# Shaping a minibinder to a strand edge of a DUF971 domain

An exposed β-strand offers a binder backbone hydrogen bonds, but water can make those too. The chemical problem is to pair with the strand while also covering nearby nonpolar groups and accommodating charged ones. The target here was a DUF971 domain-containing protein from Planctomycetota, possibly one domain of a longer chain, and the binder was an 81-residue miniprotein. All structures and binding changes were computed, and none was checked by experiment.

Target sequence: MTPSRLVGTADGLTLEWPDGQRGTVTWKTLRDRCPCAVCRVARAETTPLPDLPVLSLAEARPLRATAMNPVGNYAYQVDFNDGHRSGIFPFDLLRQLSVPSVG

Starting binder: GYLHFLLIFKIKKGGGFEIRTRPLKAKSREEMLKIVLKYIKKAPENSIPQLITDEEYYKDYEEAQKIAKEILKEAEKILNQ

Computed backbone of the complex, before any changes:
């Protein structure tokens, strides 16, 4: 199922779906649950190599996406303002991670 | 059958973005071009269109993307005449 509308703001991502459902997800949740190989390995390991609370200029700002780009007919690739761009989020995952919004 | 495709409009807004998606179908490449032209004419001027074709009707993903880019480029060329 393809999202019919996506709205990105400083607060997060709002998703509207063809079945009429609406949901929201924070940029932090998307970043923490990024499905790329590096992030999956980091979540599975207790090794603190990427554990440094290293703040770049991007990390001095609140986390957000700057763009989302379609990948095939099944996913969006997300550009985060911390420079992370390797996350490809299938539509099913976006729906799973979103919290339903009931007006 | 039908050629299935997604027509996507990206809209930049101050402080954010919006993406609108329309799943569509056409009986031919020519009909797909006509449909794409119709929707681009109605879209906001600051929107950026993107077209994704369904790889079921093409031999592979790369061919499907090439066809999608060609149709979108042709539509934009016609609109700029």
């Amino acid at each position: 199922m393809t999202p019919s509308r996506l709205v990105g703001t400083a607060d997060g991502l709002t998703l509207e779906w063809p079945d009429g459902q609406r949901g929201t997800v924070t940029w932090k949740t998307l970043r923490d649950r990024c499905p790329c190989a590096v992030c999956r390995v980091a979540r599975a390991e207790t090794t603190p190599l990427p554990d440094l609370p290293v703040l770049s200029l991007a990390e001095a700002r609140p986390l957000r996406a700057t763009a989302m780009n379609p990948v095939g007919n099944y996913a969006y690739q997300v550009d985060f303002n911390d420079g992370h761009r390797s996350g490809i989020f299938p539509f099913d995952l976006l729906r799973q991670l979103s919290v339903p919004s009931v007006g | 059958g039908y050629l299935h495709f997604l027509l996507i409009f990206k809209i930049k807004k101050g402080g954010g973005f919006e993406i609108r998606t329309r799943p569509l179908k056409a009986k031919s490449r020519e009909e797909m071009l006509k449909i794409v032209l119709k929707y681009i004419k109605k879209a906001p001027e600051n929107s950026i269109p993107q077209l994704i074709t369904d790889e079921e009707y093409y031999k592979d993903y790369e061919e499907a993307q090439k066809i999608a880019k060609e149709i979108l480029k042709e539509a934009e060329k016609i609109l700029n005449q």

In the starting model, the binder's second strand paired with the target's backbone at S4, L6 and G8. Its first and third strands lay against target P70 and its surroundings. Each variant was made from the running best, initially this design, and compared with it.

## 1. E18Q

Binder E18, on the second strand, lay against target R5 and V7 and formed a salt bridge with R5. Its replacement was disfavored by the calculation. Q18 touched both residues and hydrogen-bonded to R5, while binder L6 lost contact with target N73. Exchanging an ion pair for a neutral hydrogen bond may have contributed, but one substitution could not establish a need for charge.

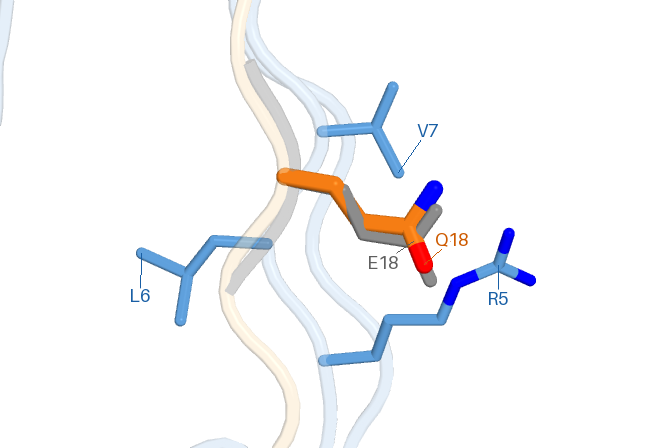
E18Q beside target R5, L6 and V7, with the old side chain gray, the new one orange and target residues blue. Throughout, dashed lines are the polar contacts of just the one model drawn; the text goes by what most predictions agree on, which may be fewer bonds.

## 2. L6M

Binder L6, on the first strand, rested against target N73. Methionine left predicted binding about the same and was not kept. M6 reached target T2 as well as N73, and binder D54 also met N73. These polar partners probably offered little reward for extra nonpolar contact.

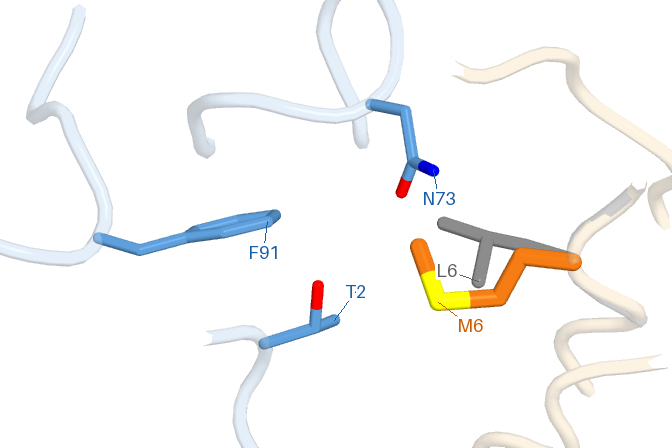
L6M with target T2, N73 and F91.

## 3. K10I, G15Y and I19S

Binder K10 hydrogen-bonded to target N69 and the backbone of M68, and the backbone of binder G15 bonded to target R64. Binder I19 paired its backbone with target L6 and nestled against L6, M68 and Y76.

The combination brought a large predicted loss, and no reliable bound arrangement emerged. Serine may have left a nonpolar patch uncovered, or tyrosine may have strained a loop suited to glycine, but the effects could not be separated.

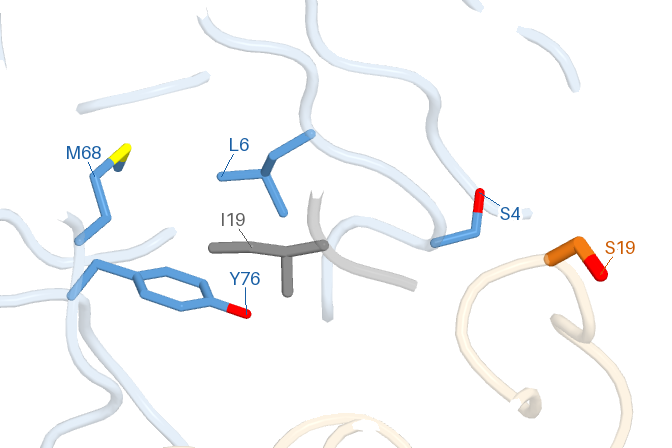
I19S near target S4, L6, M68 and Y76, with the variant superimposed on the earlier design's pose.

## 4. I8L

Binder I8, on the first strand, sat against the ring of target P70. The calculation disfavored its isomer, leucine. L8 made no lasting target contact and binder K10 lost its hydrogen bonds, although binder L7 now met target P70 and Y76. Isoleucine branches next to the backbone, a shape that suits strands and may have held this one in position.

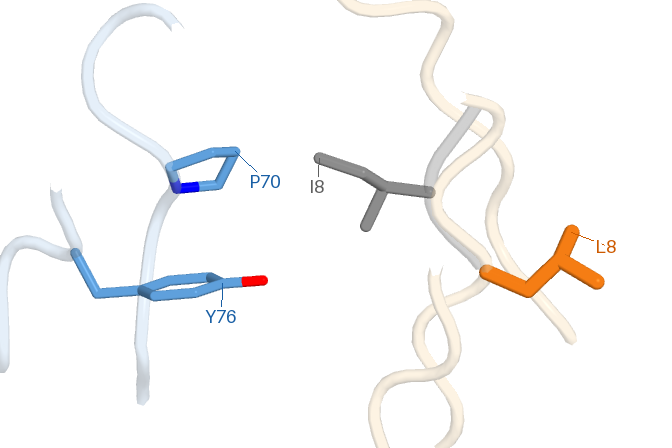
I8L with target P70 and Y76.

## 5. E18L

Leucine was tried in place of binder E18, the salt-bridge partner of target R5 and a neighbor of V7. Predicted binding hardly moved, and glutamate stayed. L18 leaned on R5, and binder F17 gained contact with target L13. The salt bridge was thus dispensable, so lost charge alone could not explain E18Q. Perhaps leucine compensated against the hydrocarbon stem of arginine in a way glutamine could not.

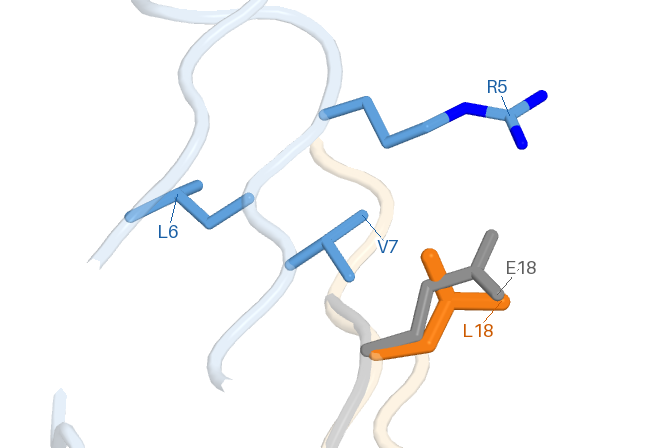
E18L with target R5, L6 and V7.

## 6. Y58S

Binder Y58 lay in a loop following the third strand and had no persistent target contact. Serine produced a predicted gain, and this variant became the running best. S58 also stayed clear of the target, but the backbones of binder T53 and E55 now hydrogen-bonded to target N73. The effect was probably indirect: removing the bulky ring may have let this stretch settle toward N73.

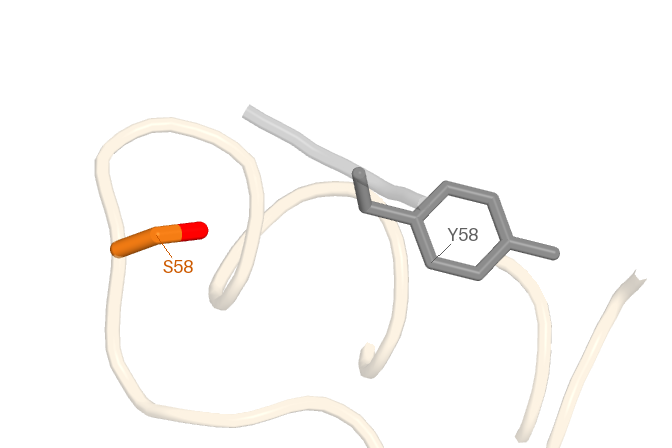
Y58S, with the old binder superimposed on the new pose and no target residue near enough to draw.

## 7. F17I

Binder F17, on the second strand, paired its backbone with target G8 and spread its side chain over G8, W27, A65, T66 and M68. Isoleucine was strongly disfavored by the calculation.

I17 preserved the backbone pairing and touched target A65, A67 and M68, but fell short of W27. Binder G15 lost its bond to target R64, and binder I19 its contact with M68. A shorter, branched side chain apparently could not fill the space occupied by the flat ring.

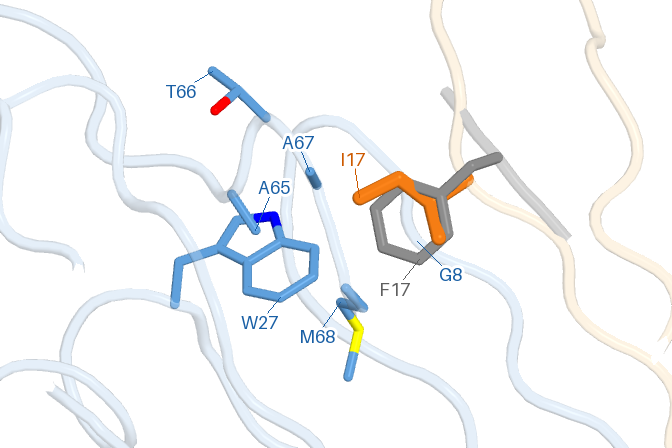
F17I among target G8, W27, A65, T66, A67 and M68.

## 8. I8D

Aspartate replaced binder I8, which had covered target P70. The result was a predicted loss. D8 hydrogen-bonded to target Y76 but left P70, and the bonds from binder T53 and E55 to target N73 disappeared. The new bond probably did not repay the lost nonpolar fit and the cost of drawing a carboxylate out of water.

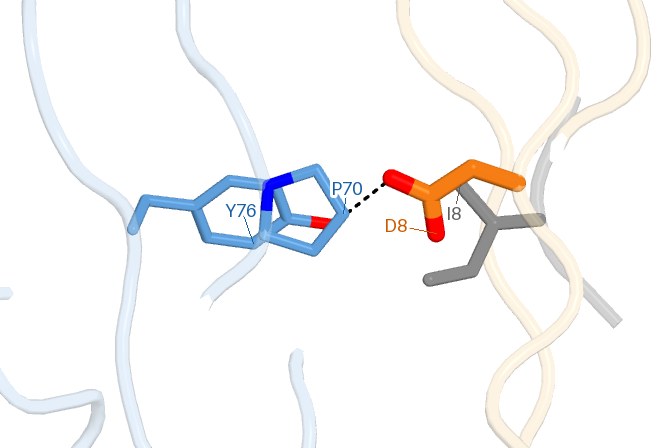
I8D with target P70 and Y76.

## 9. I52E

Binder I52 touched target P70 from the third strand. Glutamate caused a large predicted loss, leaving the binder without a dependable placement on the target. There were no new contacts to interpret, but a proline ring offers a charged group no partner, which plausibly made glutamate a poor neighbor.

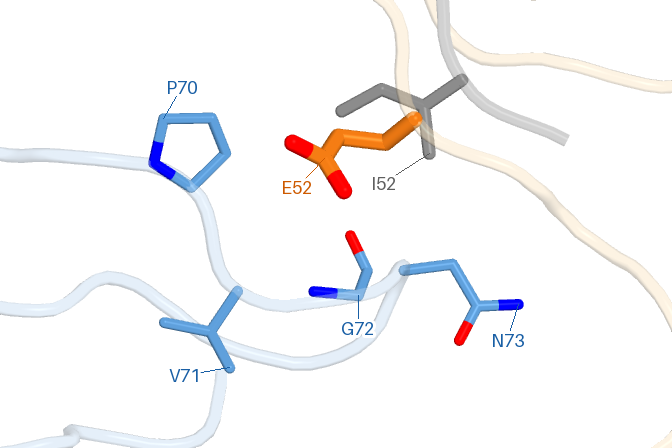
I52E with target P70, V71, G72 and N73.

## 10. K10P, T53A and I67L

Binder K10 bonded to target M68 and N69, and the backbone of binder T53 to target N73. Binder I67 sat in the second helix, off the interface. The calculation strongly disfavored changing them together.

None of the new residues held a target contact. Binder I52 left target P70 and binder E55 lost its bond to N73, although binder Y61 gained one. Proline lacks a backbone NH and may have distorted the first strand, but its share of the loss was unknown.

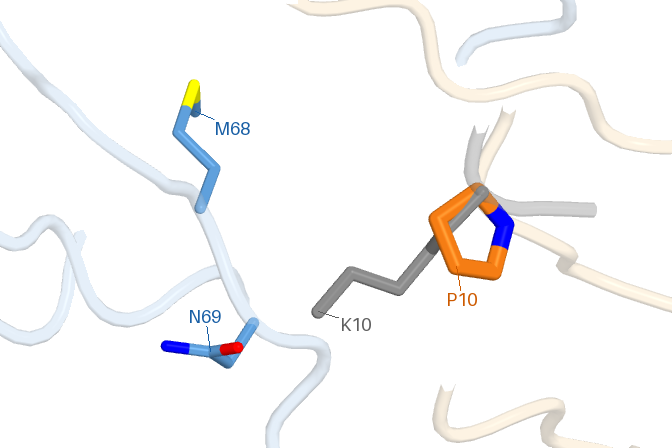
K10P with target M68 and N69.

## 11. T53A

This variant changed only binder T53, whose backbone bonded to target N73. It gave a predicted loss, milder than that of the preceding combination. A53 merely grazed N73, and binder D54 bonded to N73 while binder E55 let go. Alanine has the same backbone groups as threonine, so its weaker preference for strands may have shifted them.

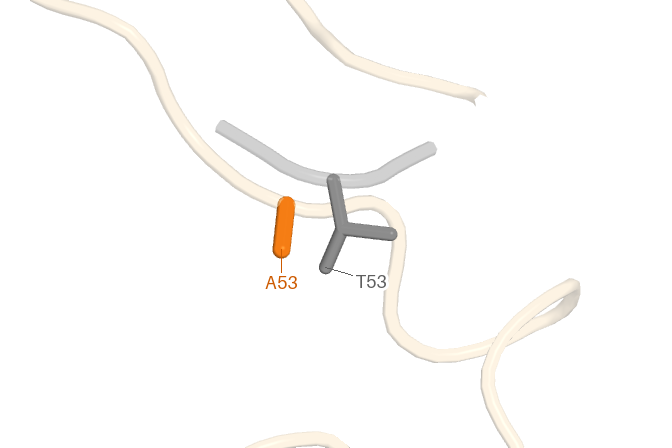
T53A, with no target residue near enough to draw.

## 12. L6N, K12P and T53A

Binder L6 touched target N73, binder K12 on the first strand had no regular target partner, and binder T53 made its backbone bond to N73. The calculation found no appreciable change, so the running best stood.

N6 brushed target T2 and N73, P12 stayed clear, and A53 only skimmed N73. Binder D54 again bonded to N73, but this time the E55 bond survived. One or both of the other substitutions apparently offset T53A, perhaps by preserving that bond.

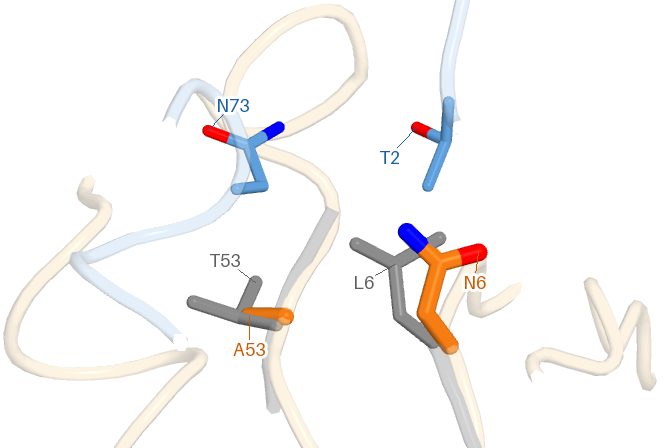
L6N and T53A with target T2 and N73.

## 13. I8W

Tryptophan took the place of binder I8 against target P70. The predicted loss was large. W8 still touched P70 and added a hydrogen bond to target Y76, while binder K10 lost its bond to the backbone of target M68. The bulky indole may have displaced the strand. Together with I8L and I8D, this suggested that isoleucine's shape mattered more than simply reaching P70.

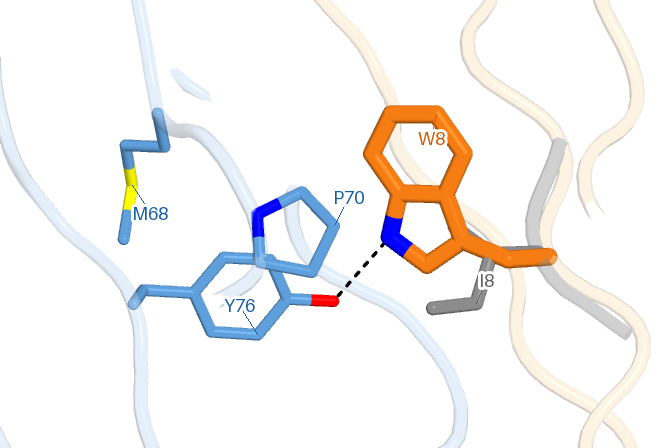
I8W with target M68, P70 and Y76.

## 14. I52T

Binder I52, a partner of target P70, became threonine, which is similarly branched but smaller and polar. This was disfavored by the calculation, though less severely than glutamate. T52 left P70 and only brushed target G72, and binder T53 and E55 lost their bonds to target N73. Branching alone seemed insufficient without isoleucine's nonpolar reach.

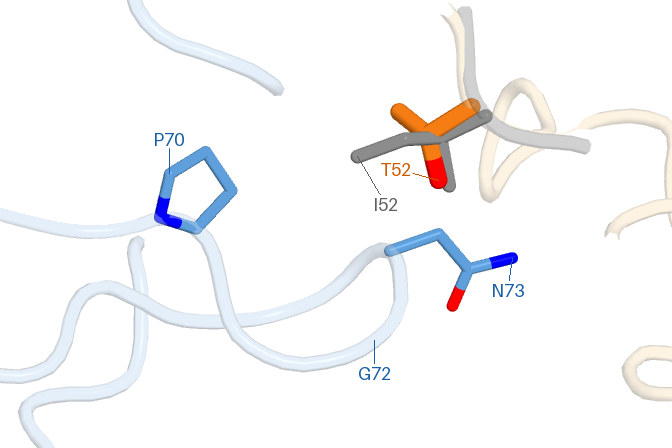
I52T with target P70, G72 and N73.

## 15. F17V

Valine replaced binder F17, whose ring lay among target G8, W27, A65, T66 and M68. A large predicted loss followed. V17 remained paired with the G8 backbone and touched target A67 and M68, but missed W27, and binder I52 came away from target P70. As with F17I, strand pairing apparently could not make up for an underfilled pocket.

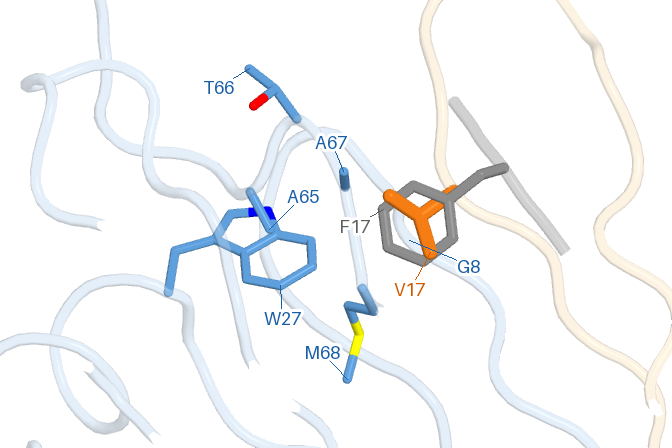
F17V among target G8, W27, A65, T66, A67 and M68.

## 16. K10I, G16D and L33I

Binder K10 bonded to target M68 and N69. Binder G16, on the second strand, lightly touched target G8 and R64, and binder L33 lay in the first helix, off the interface. The calculation favored this variant, and all three substitutions entered the running best.

D16 lay against target T9 and formed a salt bridge with R64. I10 gave up lysine's hydrogen bonds and only grazed target M68 and P70, I33 made no lasting target contact, and binder E55 lost its bond to target N73. Placing an acid beside arginine was a plausible source of the gain, but G16D was never tested alone.

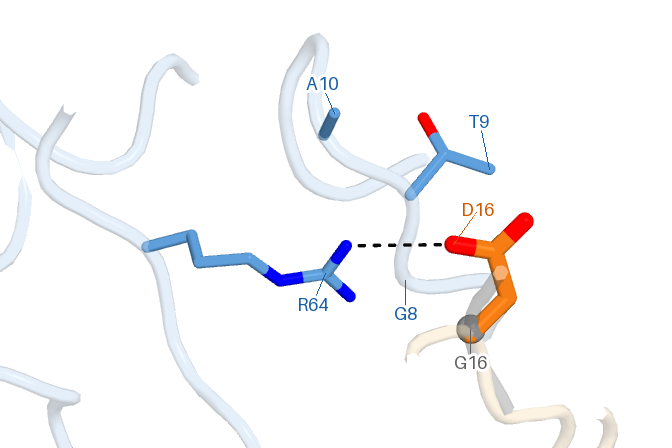
G16D with target G8, T9, A10 and R64.

## 17. D16T, F17I and R20S

Binder D16 met target T9 and R64, binder F17 filled the pocket beside target W27, and binder R20 sat near the like-charged target R5. Replacing all three was strongly disfavored by the calculation.

T16 made only glancing contacts and no salt bridge, I17 lost target W27 and M68, and S20 scarcely reached target S4 and R5. F17I had already produced a large predicted loss alone, so any benefit from relieving charge repulsion could have been hidden.

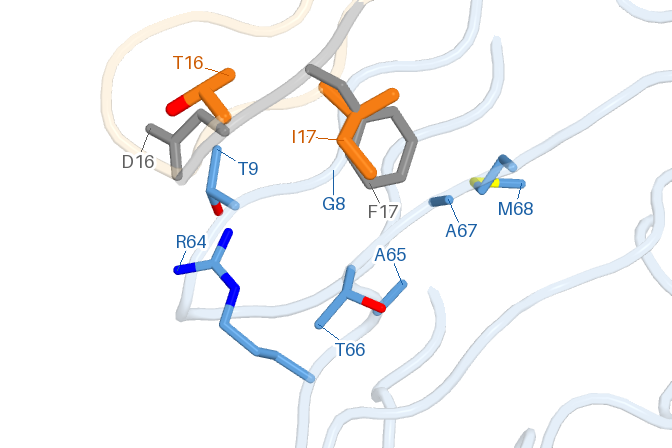
F17I and D16T with target G8, T9, R64, A65, T66, A67 and M68.

## 18. I10Y, F17W and Q50F

Binder I10 grazed target M68 and P70, binder F17 occupied its pocket by target W27, and binder Q50 touched P70 from the third strand. Together these substitutions gave a large predicted loss.

Y10 hydrogen-bonded to the M68 backbone, while F50 had no stable target partner. W17 kept G8, W27 and M68 and reached target L13, but left A65, T66 and A67. Binder I52 and T53 both lost target N73. The larger rings may have pushed the interface out of alignment, though none could be singled out.

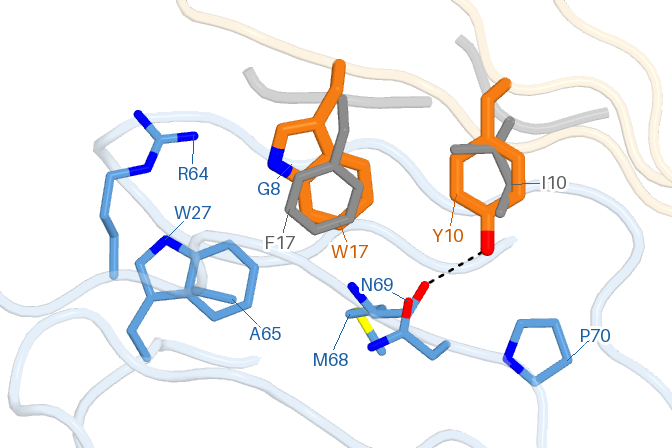
F17W and I10Y with target G8, W27, R64, A65, M68, N69 and P70.

## 19. L6M, D16L and I52R

Binder L6 lightly touched target T2 and N73, binder D16 met target T9 and R64, and binder I52 rested on target P70 and N73. The calculation strongly disfavored the combination.

M6 lay against T2, L16 kept T9 without the salt bridge, and R52 kept P70 but lost N73, as did binder T53. Since L6M had earlier been neutral, the missing ion pair and the charge beside P70 were the likelier causes.

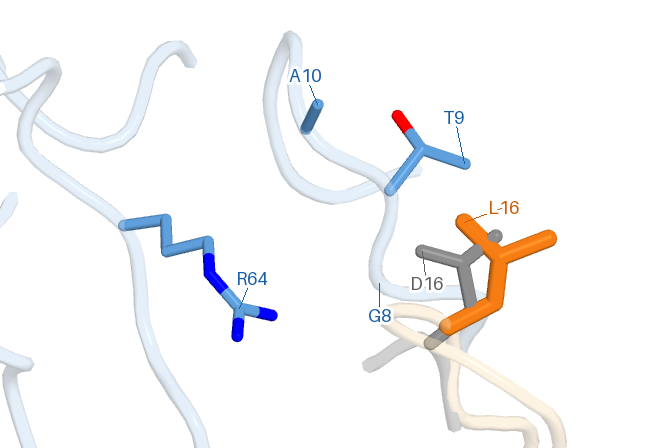
D16L with target G8, T9, A10 and R64.

## What this target wants from a binder

The best design overall was variant 16, carrying K10I, G16D, L33I and Y58S. It showed a large predicted gain over the start, with a confidently modelled interface.

Final binder: GYLHFLLIFIIKKGGDFEIRTRPLKAKSREEMIKIVLKYIKKAPENSIPQLITDEEYSKDYEEAQKIAKEILKEAEKILNQ

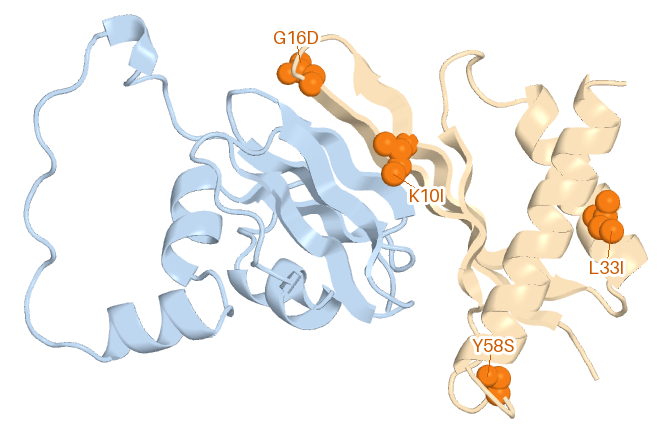
The final complex, with the target pale blue, the binder pale orange and side chains that differ from the start as orange spheres.

The predictions favored a strand pairing binder F17, I19 and T21 with the backbone of target G8, L6 and S4. Position 17 called for phenylalanine, reaching target W27 and M68, while I19, never changed alone, covered target L6, M68 and Y76. Isoleucine was preferred at binder positions 8 and 52, where it met target P70 alongside binder Q50.

Around this core, the calculations supported threonine at binder position 53, with its backbone bonded to target N73, and serine over tyrosine at 58. Aspartate at 16, facing target R64, was favored only as part of a combination. Position 18 accepted glutamate or leucine but not glutamine, and position 6 tolerated methionine.

The predictions argued against small branched residues at 17, charged or polar residues beside P70 at 8 and 52, and leucine or tryptophan at 8. New hydrogen bonds generally did not rescue variants that disturbed this nonpolar fit.